User: The target is a SnoaL-like domain-containing protein from an unclassified Microbispora, and the design is a 91-residue minibinder.

Target: MPATPRDLLDRFQQAMLDFSPDSLADLFADEAIYEFVFWTPHRGPSQRYDGREEIRAGFRAAWGSVSKSPLTGFREVCVHETADAEVIISEGEMNAVNHATGRPFTSRFVLVLRARDGRIVHLRDYSDVLRTAAGLGRLTQLFDQVHAESAL

Starting design: MRLSVEELARRRLEIIDAAAEAEGVDPDELRELVRDQARAILASDDDDDDDDDERAAAAFHRAIENILYNWYFQNGNPGLMRLLEELRRLR

Predicted starting complex, target first:
């Protein structure tokens, strides 16, 4: 039986916890779209990956400079079914640790996930950039990036 | 003043190698990450209106930009922001 949208969401969260670009990418259809709606740490000024292999390469590169994932878990995940059986909306709390300071922090997210034939075909990732940057101690870097994009 | 195709390619590789040194990563590994992402960008592009060499160079540039942008955020190394600004000025 094909994976449901809820099954794919659960596996997506586990792939993020496993810090595994391959496990993550394999959930997506060949021509799937991953959108970073607010912030694009994986795409520079671009806000999306087009296709499974771009998703794989993008996360492989993004996680390649980091020896240890900051992500430790998810809490209070609510899944909302929609009138379109292919589409679910998930919201919740991301739990993480700043490894430089040892301090835990939280952020929040909304995901709009469309599944078809047991694969994710479109994911819109509305992660909270500000809380995430603050928790990681990267507000300066975030603002530098915003300023550099405005100067272009 | 415009750089030649060969000079642009050389300057991009120098930026990759400098980023790898700044992060303590094997430069051959970073080059391969960039090539993998650039190939994926090209594979997702179904529009062949552009010159193939121009498309490949643009994909390579975007891959470097994406990686430096992300790594600067993740690791906070100010040298990466300087390299990103240098990359964005190449023409």
């Amino acid at each position: 039986m094909p994976a449901t949208p809820r099954d794919l969401l659960d596996r997506f969260q586990q792939a993020m916890l496993d810090f595994s670009p391959d496990s993550l990418a394999d959930l997506f259809a060949d021509e799937a779209i991953y959108e970073f709606v607010f912030w694009t740490p994986h795409r520079g000024p671009s806000q999306r990956y087009d296709g499974r292999e771009e998703i794989r390469a993008g996360f492989r590169a993004a996680w390649g400079s980091v020896s240890k994932s900051p992500l430790t878990g998810f809490r209070e995940v609510c899944v909302h079914e929609t009138a379109d059986a292919e589409v679910i909306i998930s919201e919740g709390e991301m739990n993480a640790v700043n490894h430089a300071t040892g301090r835990p922090f939280t952020s929040r997210f909304v995901l709009v996930l469309r599944a078809r034939d047991g694969r994710i075909v479109h994911l819109r990732d509305y992660s909270d950039v500000l809380r995430t940057a603050a928790g990681l101690g990267r507000l300066t870097q975030l603002f530098d990036q915003v300023h550099a994009e405005s100067a272009l | 003043m415009r750089l030649s195709v060969e000079e642009l390619a050389r300057r991009r590789l120098e930026i990759i190698d400098a980023a790898a040194e700044a992060e303590g990563v094997d430069p051959d590994e970073l080059r391969e990450l960039v090539r993998d992402q650039a190939r994926a960008i090209l594979a997702s592009d179904d529009d062949d209106d552009d010159d193939d060499d121009e498309r490949a160079a643009a994909a390579f540039h975007r891959a470097i930009e994406n990686i430096l942008y992300n790594w600067y955020f993740q690791n906070g190394n100010p040298g990466l922001m300087r390299l990103l600004e240098e990359l964005r000025r190449l023409r």

How does the binder sit?

Advisor: Every structure and binding outcome here is a computed prediction, not a measurement. The binder's helix 2 lays L33, A40, I41 and S44 along the target from D50 to A61. Helix 3 supplies most of the other contacts: its residues Y69 to N75 reach target W39, the stretch from A61 to V66, and the helical region from A133 to E149. This design is our reference until a mutant improves on it.

User: What do N66S and N75L do together?

Advisor: The mutant is predicted to bind far more weakly, and it cannot be placed reliably on the target. Binder N66 only grazes target R43 to P45, whereas N75 hydrogen-bonds to target S65 and, through its backbone, R138. Leucine cannot make the side-chain bond, which may matter, though the two edits are not separated.

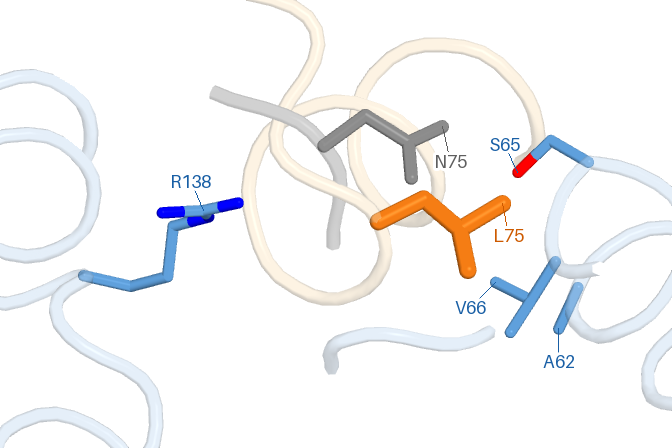
N75L laid onto the reference pose, with the old side chain gray, the new one orange, and target A62, S65, V66 and R138 blue. These views use one predicted model apiece and draw its polar contacts as dashes; the discussion ignores those that don't recur across predictions.

User: How about D36Y, Y69K and N75L?

Advisor: Much weaker binding is predicted, again without a dependable pose. Binder D36 has little contact to lose, but Y69 rests against target P41, G44 and Q145 and hydrogen-bonds to E149. Losing that ring along with the N75 amide could be costly, but no single edit can be blamed.

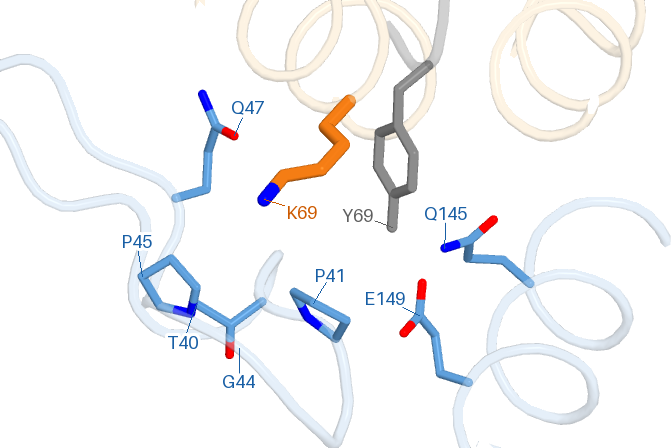
Y69K with target P41, G44, Q145 and E149.

User: And N75Y alone?

Advisor: It is predicted to bind more weakly. The tyrosine merely brushes target S65 and R138, making neither of the asparagine's hydrogen bonds. Binder W71 also loses its bond to the backbone of target A61. A compact polar side chain seems to suit this spot better than a large ring.

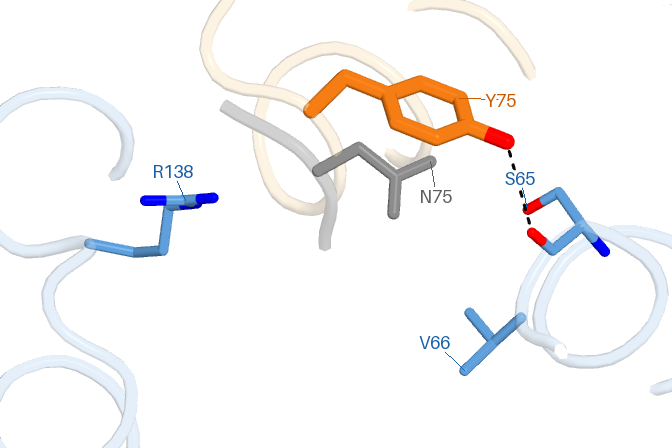
N75Y beside target S65, V66 and R138.

User: What happens with Y69F?

Advisor: This mutant is expected to bind more weakly. Without the hydroxyl, the hydrogen bond to target E149 is gone. The binder adopts a different pose, with the ring leaving target P41 and G44 for W39, Q141 and L142. The hydroxyl may help hold the starting arrangement, although the changed pose complicates that reading.

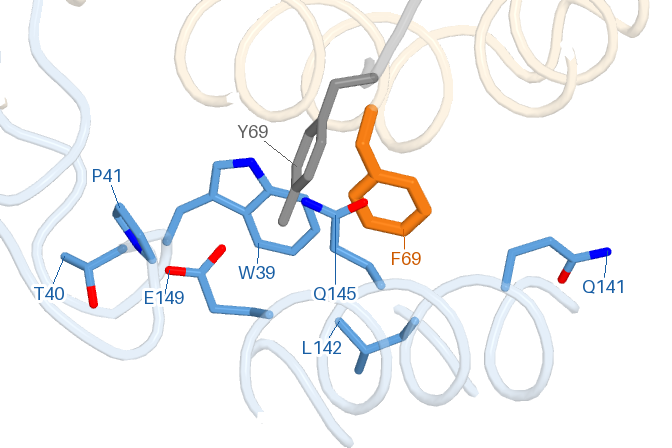
Y69F among target W39, P41, L142, Q145 and E149.

User: What about R88L, in helix 4?

Advisor: Predicted binding is about the same, so the reference stays. Leucine keeps the arginine's contact with target L152 and adds A148. Elsewhere, binder N70 gains a hydrogen bond to target H42 while binder W71 loses its bond to target A61, so gains and losses may cancel.

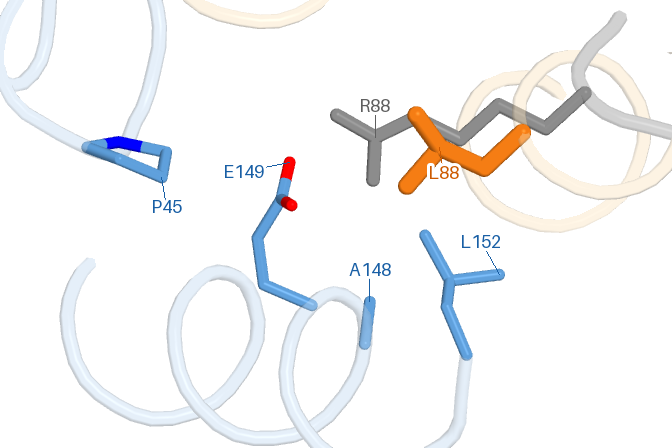
R88L near target A148, E149 and L152.

User: What does Q37F do in helix 2?

Advisor: It is predicted to bind far more tightly, and becomes the reference. Glutamine hardly reaches target Y49, A57 and G58, but phenylalanine settles against all three. Alanine and glycine leave room on a helix surface, and a flat hydrophobic ring plausibly fills that space beside the tyrosine. The pose also shifts, bringing binder Y69 against target W39 and binder W71 against target A62.

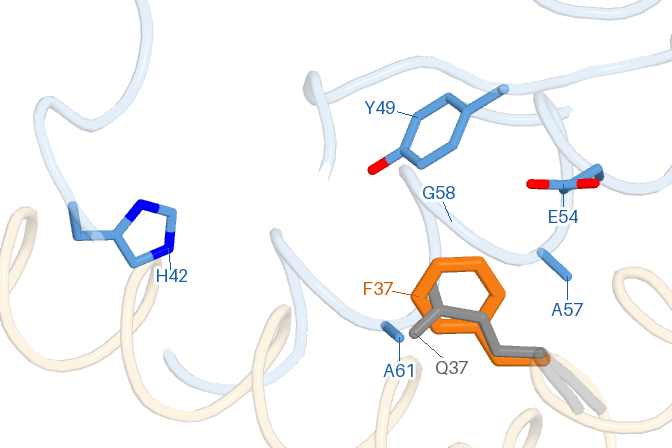
Q37F with target Y49, E54, A57 and G58.

User: From there, what does F37G do?

Advisor: The mutant is predicted to bind far more weakly. Glycine retains only a faint contact with target A57, giving up Y49 and G58, and binder I41 and S44 lose their hold on target E54. This supports the idea that the ring anchors helix 2.

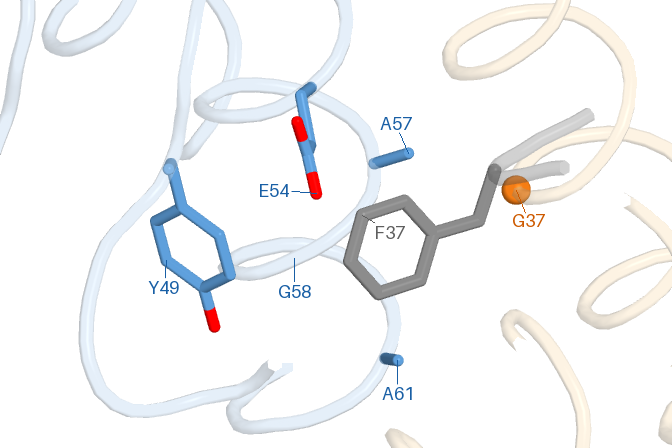
F37G facing target Y49, A57 and G58.

User: And D36E, next door?

Advisor: Binding is predicted to be essentially unchanged, and the edit is not kept. Aspartate skims target A57, and the longer glutamate skims R60 as well, without forming a salt bridge. The position appears too peripheral for this modest swap to matter.

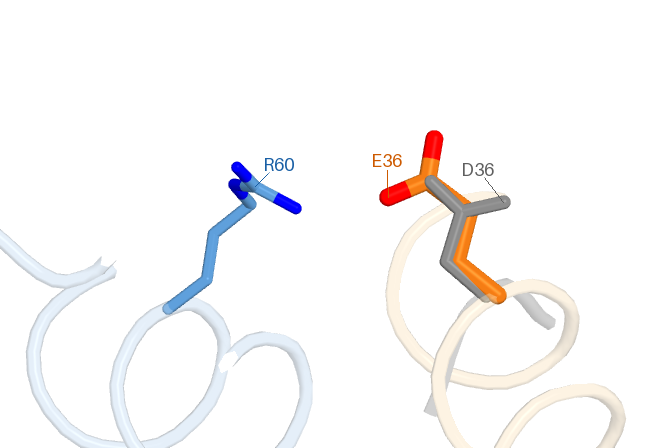
D36E near target R60.

User: How does F73K fare?

Advisor: It is expected to bind much more weakly. Binder F73 nestles among target W39, T132, A133, L136 and R138, with a backbone hydrogen bond to R138. Lysine keeps only the W39 contact. A flexible, positive side chain is probably a poor match for a largely hydrophobic pocket bordered by arginine.

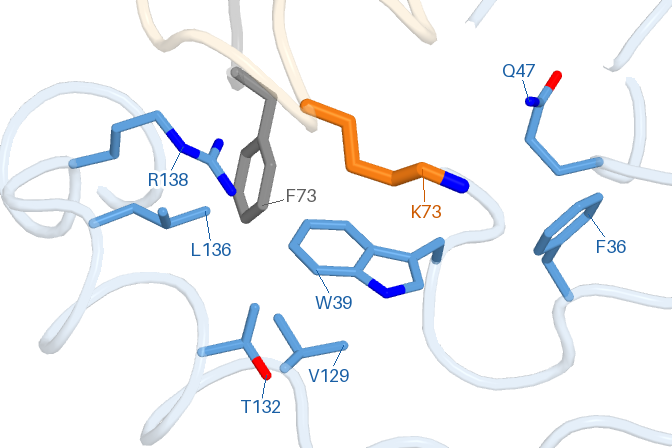
F73K among target W39, T132, L136 and R138.

User: What about I67G?

Advisor: Far weaker binding is predicted, and the binder's placement becomes uncertain. In the reference, binder I67 leans on target A61. Glycine removes that side chain and also tends to destabilize helices, so either effect could contribute.

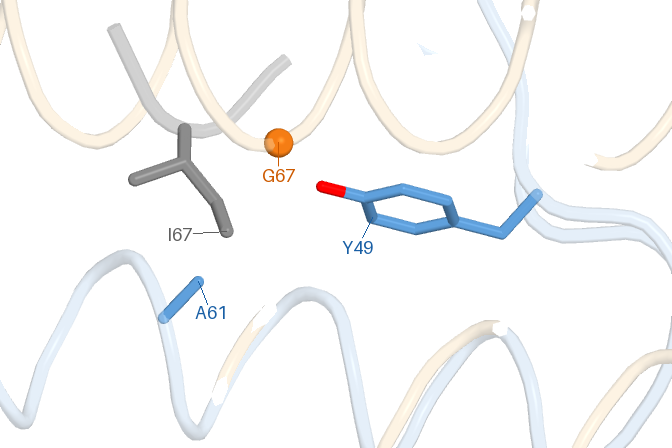
I67G with target Y49 and A61.

User: And I67R with M81F?

Advisor: This pair is also predicted to bind far more weakly, with no trustworthy pose to inspect. Binder M81 scarcely meets target Q145, so a long, charged arginine beside target A61 is a natural suspect. Still, M81F could disturb the binder's own packing.

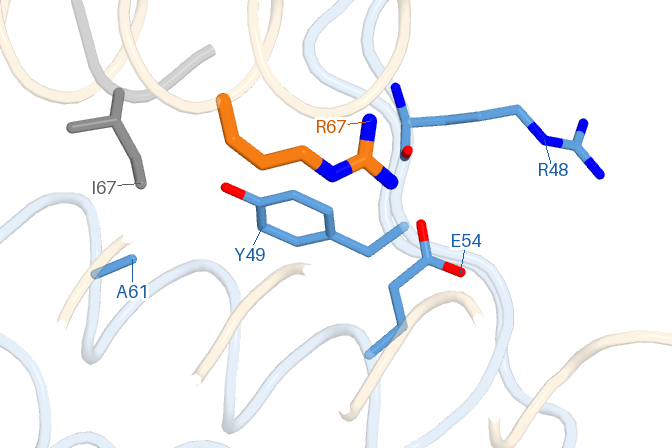
I67R laid onto the reference pose, with target R48, Y49, E54 and A61.

User: What comes of combining F37I and N75Y?

Advisor: The mutant is expected to bind much more weakly, and its position on the target is unresolved. It gives up both the ring against target Y49, A57 and G58 and the amide bonded to target S65. N75Y is unfavorable in the starting design, but this pair cannot show each edit's share.

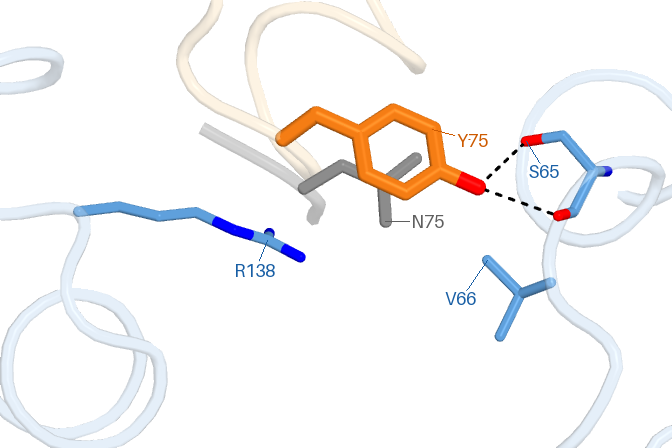
N75Y with target S65, V66 and R138.

User: What about F37I by itself?

Advisor: It too is predicted to bind far more weakly, with no reliable placement, so this edit suffices for a large loss. Hydrophobicity alone is apparently not enough. Isoleucine branches near the backbone and probably cannot cover target Y49, A57 and G58 as a flat ring does.

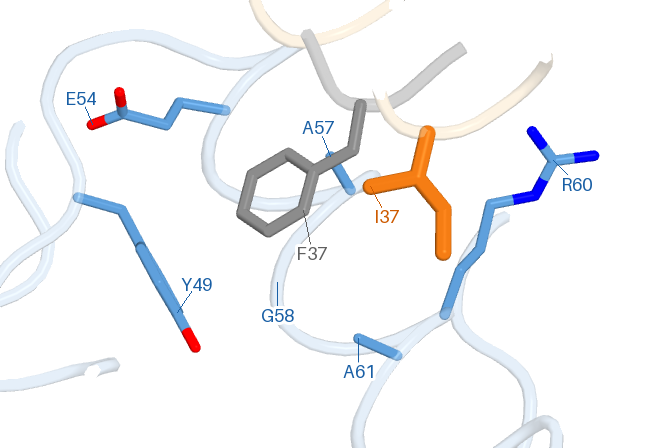
F37I beside target Y49, A57 and G58.

User: How do I41S and Y69W fare together?

Advisor: The mutant is predicted to bind more tightly, and both edits enter the reference. Binder Y69 by now lies against only target W39, whereas tryptophan also reaches P41, G44, P45, L142 and Q145. Binder S41 replaces isoleucine's packing against target E54 with a hydrogen bond, while binder S44 loses its own bond to that glutamate. The broader ring and the polar serine are both plausible contributors, and neither is isolated.

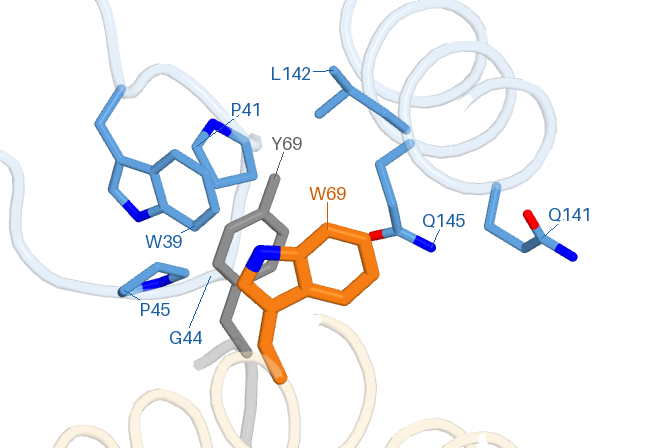
Y69W among target W39, P41, G44, P45, L142 and Q145.

User: What about R55K, N66S and I67T?

Advisor: Together they are predicted to bind more tightly, making this the new reference. The contacts do not explain why. Binder position 55 has no lasting target contact either way, S66 gives up the asparagine's contact with target P45 and hydrogen bond to S46, and binder T67 meets target A61 just as isoleucine does.

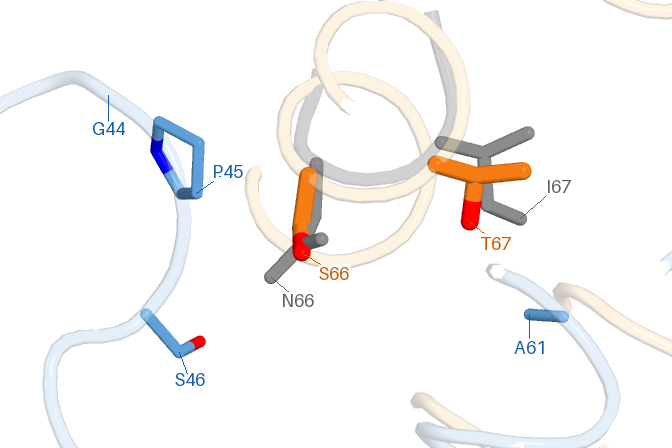
N66S and I67T with target G44, P45, S46 and A61.

User: What do F37Y, A40K and M81V do?

Advisor: This mutant is expected to bind far more weakly. The pose shifts, and binder Y37 leaves the patch around target Y49 to hydrogen-bond with the backbone of P45, S46 and Q47. Binder K40 trades alanine's contacts with target E53 and E54 for salt bridges to D50 and E54, while binder position 81 remains marginal. The new polar bonds apparently fail to repay the displacement of helix 2, including binder L33's departure from target R60 and A61. Which edit drives this is unknown.

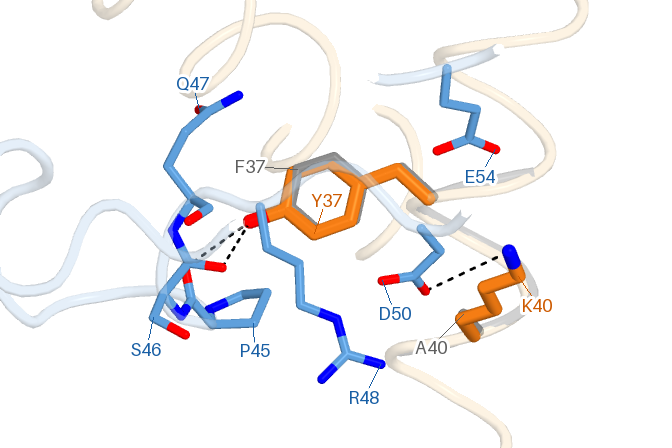
F37Y and A40K, with the old binder laid onto the new pose, near target P45, S46, Q47, D50 and E54.

User: And S66D with Q74T?

Advisor: Predicted binding stays about level, so neither is carried forward. Binder D66, unlike serine, touches target P45 and hydrogen-bonds to S46. Binder T74 loses glutamine's bond to the backbone of target A62 but meets V66 and P70. These changes may offset each other.

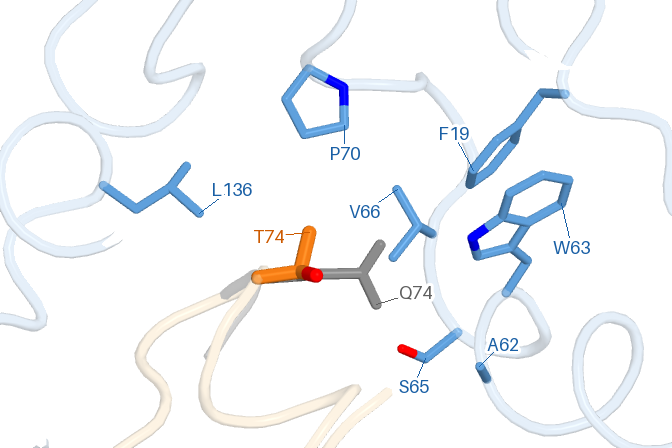
Q74T with target A62, S65, V66 and P70.

User: What does Y72I do?

Advisor: It is predicted to bind much more weakly. Binder Y72 lies along target R138 and Q141 and hydrogen-bonds to Q141, while isoleucine retains only the backbone bond to R138. Binder Q74 and N75 also lose their bonds to target A62 and S65, suggesting that the tyrosine steadies this whole end of helix 3.

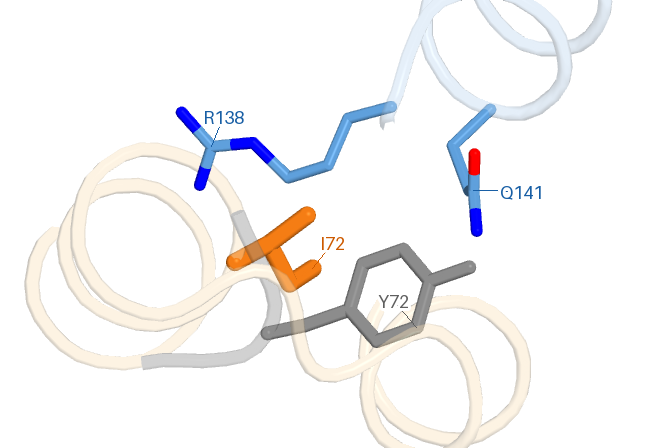
Y72I beside target R138 and Q141.

User: Which design comes out best overall?

Advisor: The one carrying Q37F, I41S, R55K, N66S, I67T and Y69W. It is predicted to bind far more tightly than the start, with a confidently modeled interface.

Final design: MRLSVEELARRRLEIIDAAAEAEGVDPDELRELVRDFARASLASDDDDDDDDDEKAAAAFHRAIESTLWNWYFQNGNPGLMRLLEELRRLR

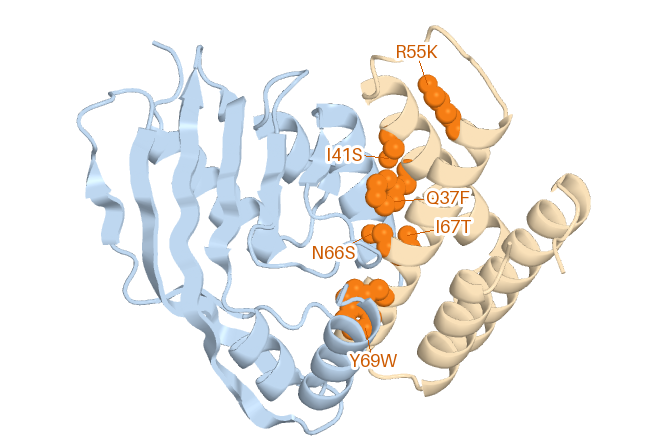
The final complex, with the target pale blue, the binder pale orange and side chains that differ from the start as orange spheres.

User: What does this target want from a binder?

Advisor: The predictions favor aromatic anchors on two helices. The clearest is phenylalanine at binder position 37, covering target Y49, E54, A57 and G58. On helix 3, they favor F73 in the pocket around target W39 and L136, and Y72 against target R138 and Q141. Binder W69, against target W39, L142 and Q145, is favored jointly with binder S41, which bonds to target E54.

Around these anchors, they favor a compact branched residue, threonine or isoleucine, at binder position 67 against target A61, and asparagine at 75 to bond with target S65. Binder W71 and Q74 bond to the target backbone at A61 and A62, though neither is edited alone. The single edits at binder positions 36 and 88 make little difference.

They argue against glycine or isoleucine at 37, glycine at 67, isoleucine at 72, lysine at 73 and, at least in the starting design, phenylalanine at 69 or tyrosine at 75. Extra hydrogen bonds and salt bridges appear to be a poor trade when they come with an aromatic anchor leaving its place.